Student: A phenylalanine near the target's C terminus stands out, at the end of a helix rich in aromatic side chains. It belongs to a carboxymuconolactone decarboxylase family protein from Actinomycetota.

The target is: MGGTWINAAADSSAESLLALRPDLAGHLEAFDSHAAASIGPRLRTLLEIRAAQLLRNEGYVASADPELVDQATNWYSHAALSDVERTSIEVCEAFLIDHHSITDDQILRLQHLLGEQGTVALLMNIAMLDGFTKFRRVFAVEGI

The starting minibinder is: MSKKEELKKLIRKNLELQVELLEVFAELFDEDEVFERIEEISPRGEISNVDDLDDYIRDKYGFIEDVVDKIEG

Co-folded model of the target and the binder:
């Protein structure tokens, strides 16, 4: 399922962007794949699920692994999550709802858990999920 | 190039791709119809036109650039 957000938007019902601008679609997919790899598949999937829940991408959530959905839903208290995963999901929520609410202490905690590049990579992953979900909303309507 | 500048370059490159994507959207779709749908899925419901979405995207990426200035490395 590489490039999930972009490729899902390009399914048989929503082809126009990828057909019209394959160069742009290629650059976006390459960037997204690199960003996802930098945080690893488990954390990326947890973020995809939580972002989808917050942004009301119900189809994605319904198709996701139910065990991971349970972890993302109950992230605050779920025993299967590591400190880095829990903090990442906490910041993901804040970023999507109102990134101005993210505190310097939360950023420093991420830096401690993920390092400098990891913290930026996390935020880039969240920003891309935010943008791609909005993109998919547009194409899903056109494809119905 | 310093690590901070490398990170900022990546952030700006991604911002440019997102802005270009927005420009394609603005050419393909009726703005009124598109932004009703985007508002429905936005947690704060504050995006009602192309300029609002452009400001939204730039504000998000600007925040990430500000984080680069806060981290030590």

Tutor: The structures, and each mutation's effect on binding, are computed rather than measured. Each step mutates the template, the best binder so far, and carries forward only if it outperforms it. Mutated residues are the binder's, and their contact partners are the target's.

Student: The first step is Leu10Glu, Leu28Phe and Ile64Val. Both leucines only graze the target, while Ile64 rests on Phe95, Leu123 and Met124.

Tutor: It scores level with the template. Phe28 reaches target Leu17 and Leu20, while Val64 keeps only Leu123, so gain and loss may cancel.

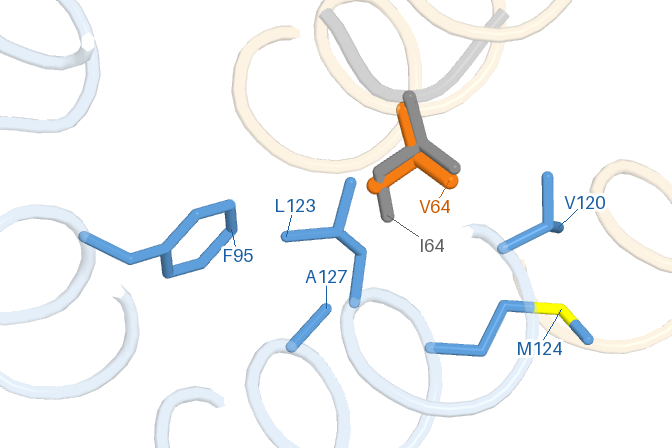
Ile64Val, old side chain gray and new orange, with target Phe95, Leu123 and Met124 in blue. Dashes in these pictures mark polar contacts in a single prediction; the discussion ignores those that don't recur across predictions.

Student: What about Tyr56Glu, Lys60Arg and Phe63Leu, in helix 3? Tyr56 hydrogen-bonds to Asp130, Lys60 bonds to Phe95's backbone and His99, and Phe63 covers Phe95, His99 and Ile102.

Tutor: That underperforms in silico. Glu56 and Arg60 form salt bridges to Lys134 and Asp130 respectively, but Leu63 retains only His99. Charge pairs probably cannot replace the aromatic packing.

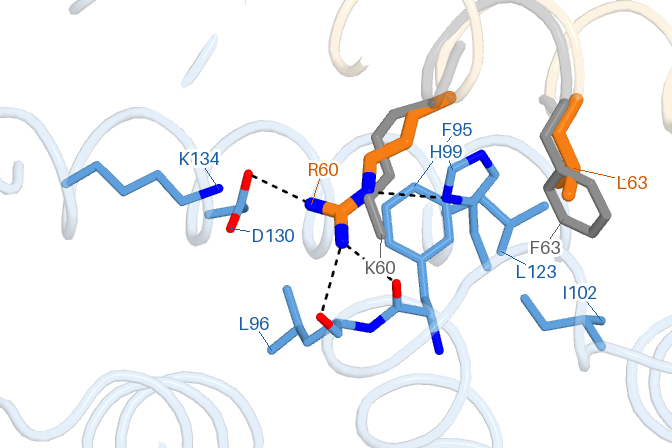
Lys60Arg and Phe63Leu with target Phe95, His99 and Asp130.

Student: And Lys3Leu, Tyr61Val and Glu72Arg? Lys3 brushes Gln117, Tyr61 lies against Met124 and Ala127, and Glu72's backbone bonds to Gln111.

Tutor: They are expected to hurt. Leu3 settles on Gln117, but Val61 loses steady contact and Arg72 loses the bond. Valine may be too short to replace the ring.

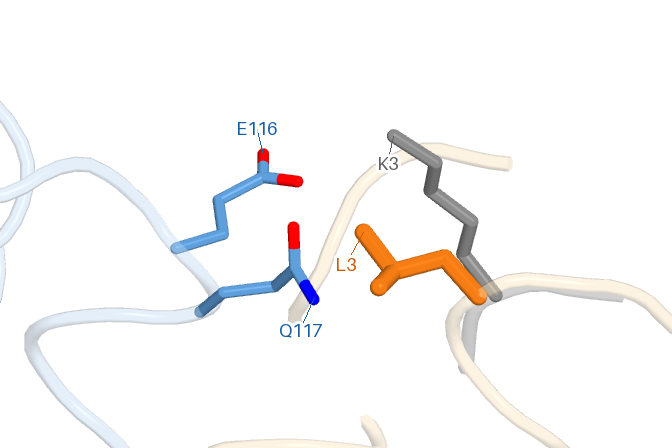
Lys3Leu with target Glu116 and Gln117.

Student: Next come Leu17Met, Glu20Val and Phe25Ser, in helix 1. Leu17 touches target His27, Leu28 and Phe31, Glu20 pairs with Arg21, and Phe25 meets Phe135 and Phe139.

Tutor: This scores below the template. Met17 loses Phe31, Val20 the salt bridge and Ser25 Phe139. Removing the charge and the ring plausibly costs most.

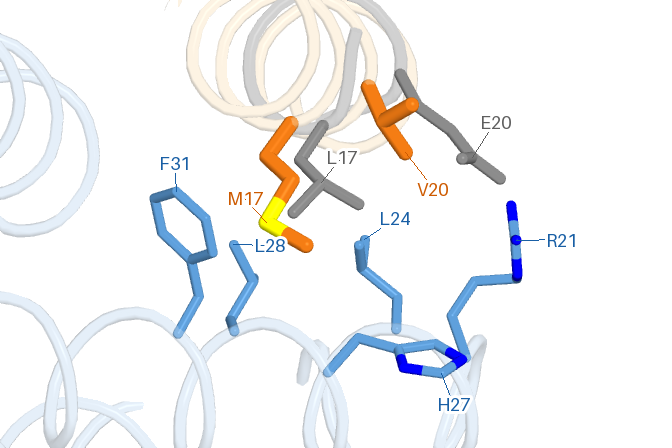
Leu17Met and Glu20Val with target Arg21, His27 and Leu28.

Student: How about Leu17Ala at that same position, with Gln18Leu and Phe29Tyr? Gln18 skims target Leu28, Gly131 and Phe132, and loop residue Phe29 leans on Phe139.

Tutor: This outperforms the template in silico and replaces it. Ala17 keeps only target Leu28, Leu18 packs against that leucine and Phe132, and Tyr29 adds a hydrogen bond to Phe139's backbone. Leucine likely suits the greasy patch better than an amide, though no mutation is isolated.

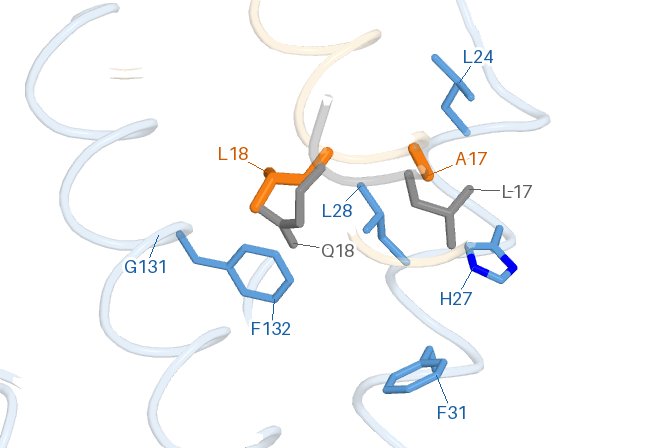
Leu17Ala and Gln18Leu with target Leu28 and Phe132.

Student: Then Leu10Phe, Leu21Phe and Glu40Gln? Leu10 grazes Phe31, Leu21 contacts Leu24 and Phe135, and Glu40's backbone bonds to Arg56.

Tutor: The set is computed to be unfavorable. Both rings gain contacts, while Gln40 loses the bond. That loss, or crowding, may outweigh the extra packing.

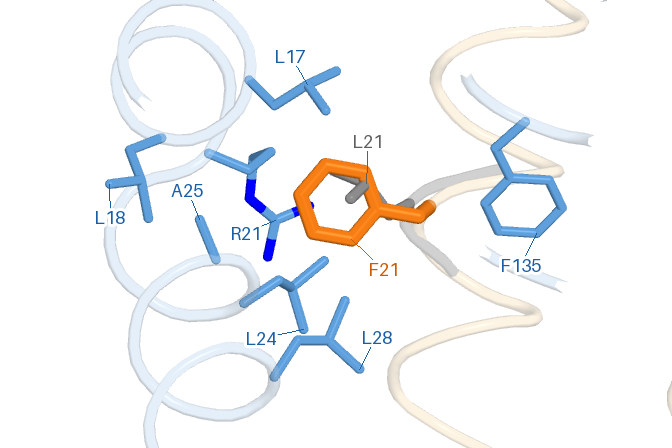
Leu21Phe with target Leu24, Leu28 and Phe135.

Student: What of the loop mutations Pro43Ile and Ile71Met? Pro43 hardly reaches Arg56, and Ile71 touches Gln111 and Glu116.

Tutor: They are expected to enhance affinity, and both join the template. Ile43 finds Leu55 and Leu96, Met71 adds Thr119 and Val120, and binder Arg37 now bonds to the backbone of Arg137 and Val138. Both loops seem to reach more nonpolar surface.

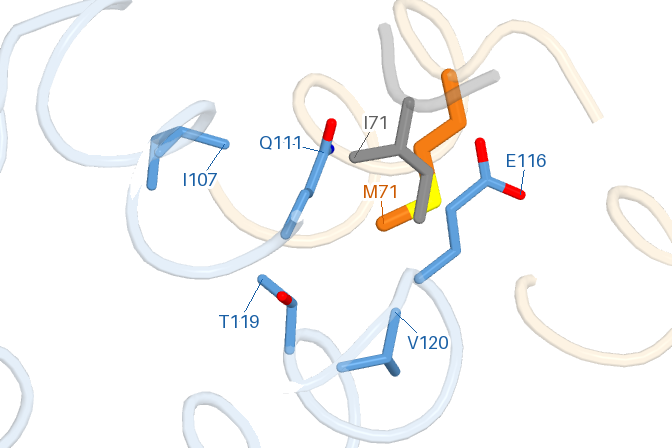
Ile71Met with target Gln111, Glu116, Thr119 and Val120.

Student: And Asn14Arg with Val68Ala? Asn14 sits against Phe31 and Met124, and Val68 brushes Val120.

Tutor: That scores far below the template. Both positions keep their partners, though binder Leu18, Ile43 and Val50 lose contacts. A long, charged arginine may fit poorly between hydrophobic neighbors.

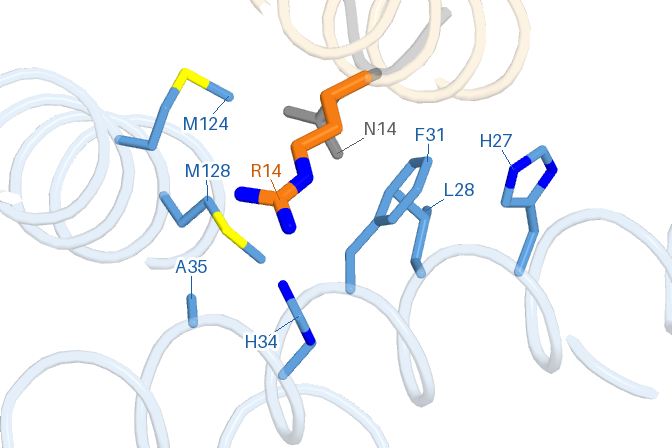
Asn14Arg with target Phe31 and Met124.

Student: Suppose Leu21Phe and Val68Ala come with Glu46Asp? Leu21 and Val68 sit as before, and Glu46 has no stable partner.

Tutor: The combination is expected to hurt. Phe21 gains target Leu18, Arg21 and Leu28 but leaves Phe135. Both steps with this ring fall short, hinting that it is too bulky.

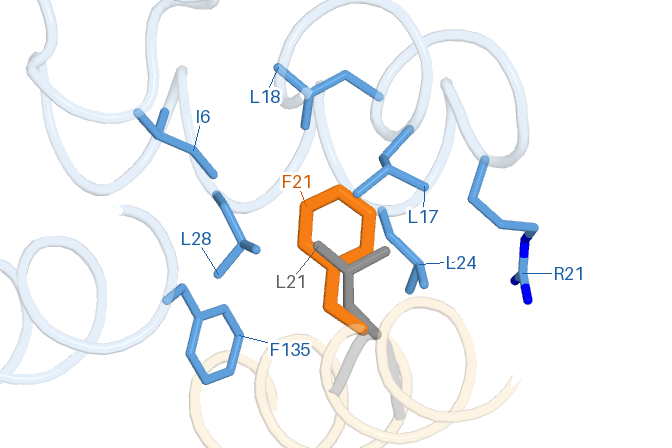
Leu21Phe with target Leu18, Arg21, Leu24 and Leu28.

Student: What about Leu10Lys with Ile64Val? Leu10 now touches Ile6, Ala10 and Phe31, and Ile64 has its original partners.

Tutor: The pair is computed to be neutral. Lys10 merely brushes Phe31 and Val64 loses Phe95, so those contacts look dispensable, or new polar bonds from binder Tyr56 and Lys60 compensate.

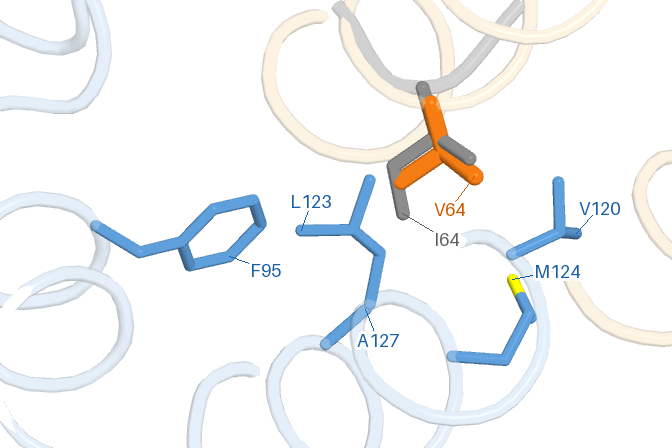
Ile64Val with target Phe95, Leu123 and Met124.

Student: Next are Leu21Arg, Arg37Tyr and Tyr61Leu. Leu21 contacts Leu24 and Phe135, Arg37 holds Arg137 and Val138, and Tyr61 covers Met124 and Ala127.

Tutor: This underperforms severely in silico. No reliable binding arrangement emerges, so contacts cannot explain it. Burying a charge at position 21 is one suspect.

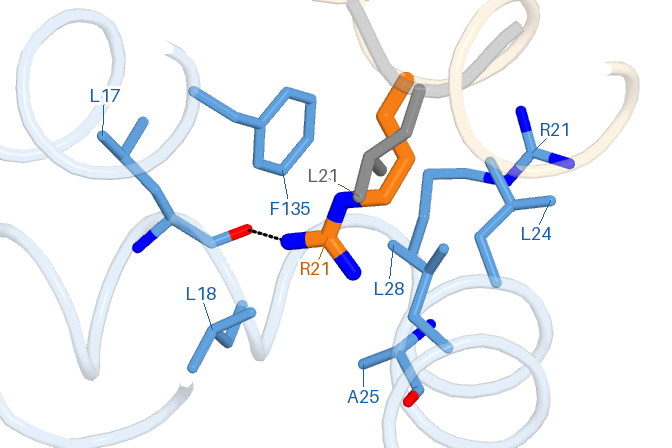
Leu21Arg with target Leu24, Leu28 and Phe135.

Student: And Leu22Lys, Lys60Pro and Tyr61Phe? Leu22 nestles against Phe135 and Phe139, Lys60 bonds to Phe95 and His99, and Tyr61 sits as before.

Tutor: They are expected to reduce affinity greatly. All three keep their packing partners, but Pro60 lacks the hydrogen bonds. Proline may also distort helix 3, and lysine probably suits the aromatic patch poorly.

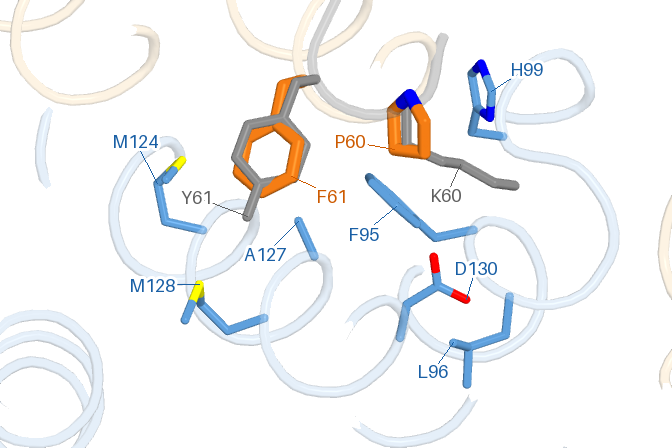
Lys60Pro and Tyr61Phe with target Phe95, His99 and Met124.

Student: How do Leu22Met, Tyr29Asn and Leu53Ile fare? Leu22 touches those phenylalanines, Tyr29 bonds to Phe139, and Leu53 rests on Lys134.

Tutor: They score below the template. Met22 keeps both partners, Ile53 shifts to Val138, and Asn29 loses the backbone bond, perhaps because it is too short.

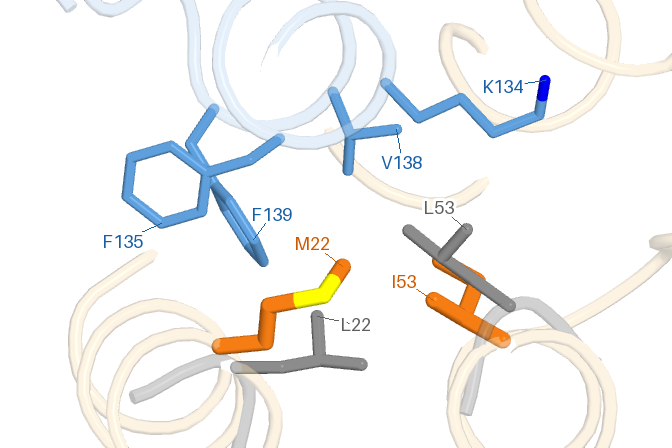
Leu22Met and Leu53Ile with target Lys134, Phe135, Val138 and Phe139.

Student: Then Leu22Ala, Val50Ala and Lys70Gln? Val50 shares Phe139 with Leu22, and Lys70 pairs with Asp104.

Tutor: These are computed to be strongly unfavorable. Ala22 keeps only Phe135, while Ala50 and Gln70 lose steady contact. Uncovering Phe139 and breaking the salt bridge could both contribute.

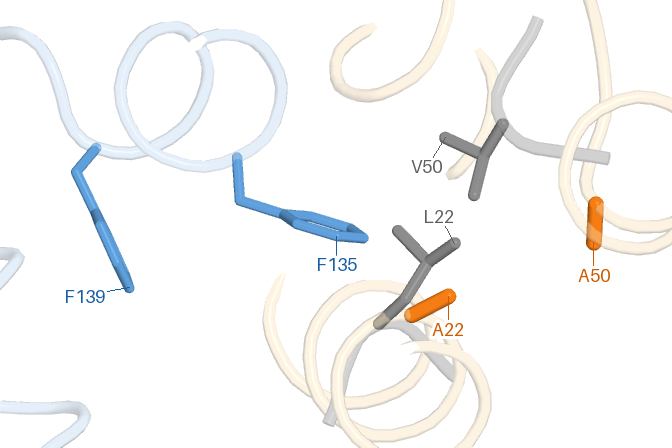
Leu22Ala and Val50Ala with target Phe135 and Phe139.

Student: What about Glu20Arg and Ser42Arg? Glu20 pairs with Arg21, and Ser42 skims Arg56.

Tutor: They are expected to hurt badly. Arg20 puts a positive charge beside Arg21, and Arg42 still only skims Arg56. Repulsion likely replaces attraction.

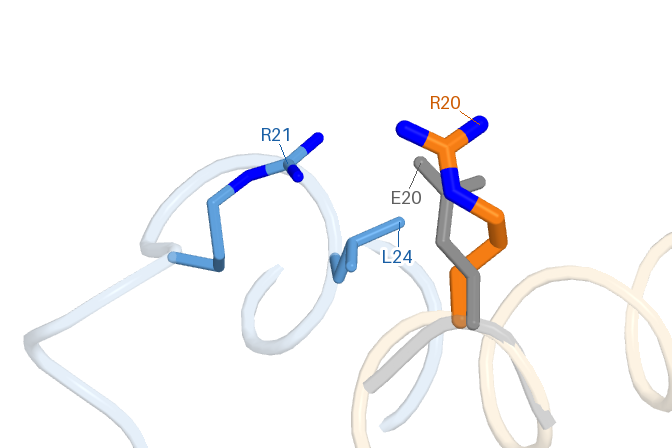
Glu20Arg with target Arg21 and Leu24.

Student: And Lys13Ser with Val34Leu? Lys13 touches His27, and Val34, in helix 2, meets Val138 and Phe139.

Tutor: They score about even with the template, which stays. Ser13 hydrogen-bonds to His27 and Leu34 keeps both partners, so each seems an adequate substitute.

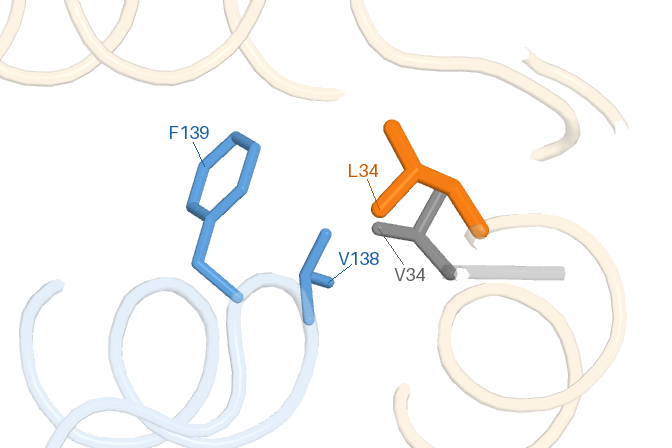
Val34Leu with target Val138 and Phe139.

Student: What of Lys13Gln, Asn14Leu and Leu22Val? Lys13 contacts His27, Asn14 meets Phe31 and Met124, and Leu22 spans Phe135 and Phe139.

Tutor: This underperforms by a wide margin in silico. Gln13 loses contact, Leu14 trades Met124 for Met128, Val22 only grazes Phe139, and binder Arg37 loses its backbone bonds. A looser fit around the phenylalanines is a plausible cause.

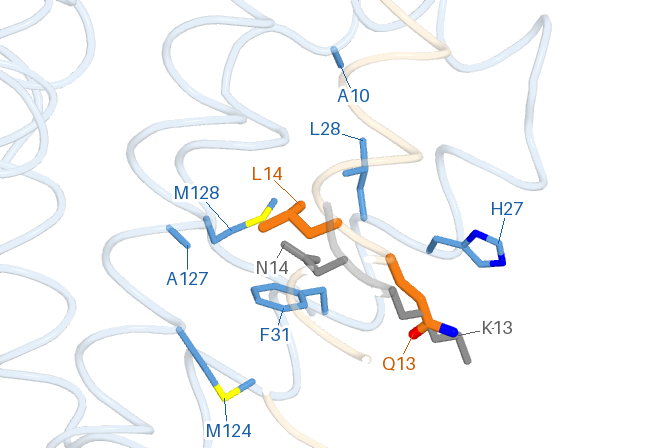
Asn14Leu and Lys13Gln with target His27, Phe31, Met124 and Met128.

Student: Which design comes out best overall?

Tutor: The one carrying Leu17Ala, Gln18Leu, Phe29Tyr, Pro43Ile and Ile71Met scores above the start and has a confidently predicted interface.

Its sequence is: MSKKEELKKLIRKNLEALVELLEVFAELYDEDEVFERIEEISIRGEISNVDDLDDYIRDKYGFIEDVVDKMEG

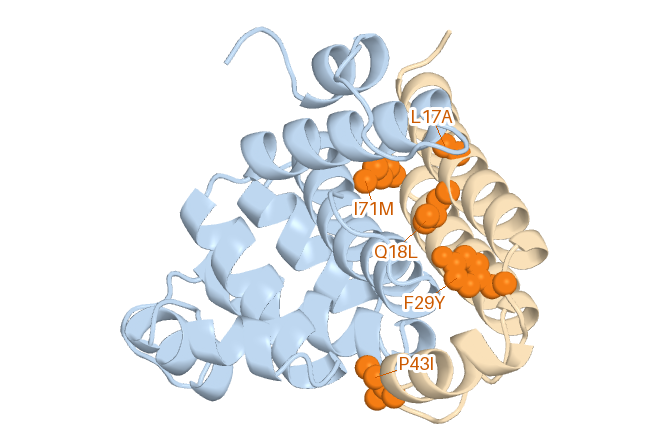
The final complex, target pale blue and binder pale orange, with mutated side chains as orange spheres.

Student: So what does this target want from a binder?

Tutor: The predictions favor hydrophobic cover for target Phe135 and Phe139, from binder Leu21, Leu22, Phe25 and Val50, with Tyr29 and Arg37 bonding to the nearby backbone. They favor a small residue at binder position 17 beside leucine at 18, aromatics at 56, 61 and 63, and nonpolar reach at 43 and 71. Glu20 and Lys70 supply opposite charges for target Arg21 and Asp104, and Lys60 supplies hydrogen bonds. Positions 10, 34 and 64 appear more tolerant.

Because the mutations come in groups, individual blame is uncertain. Still, the predictions argue against replacing Asn14 or Leu22, adding bulk or charge at 21, reversing the charge at 20, or putting proline at 60.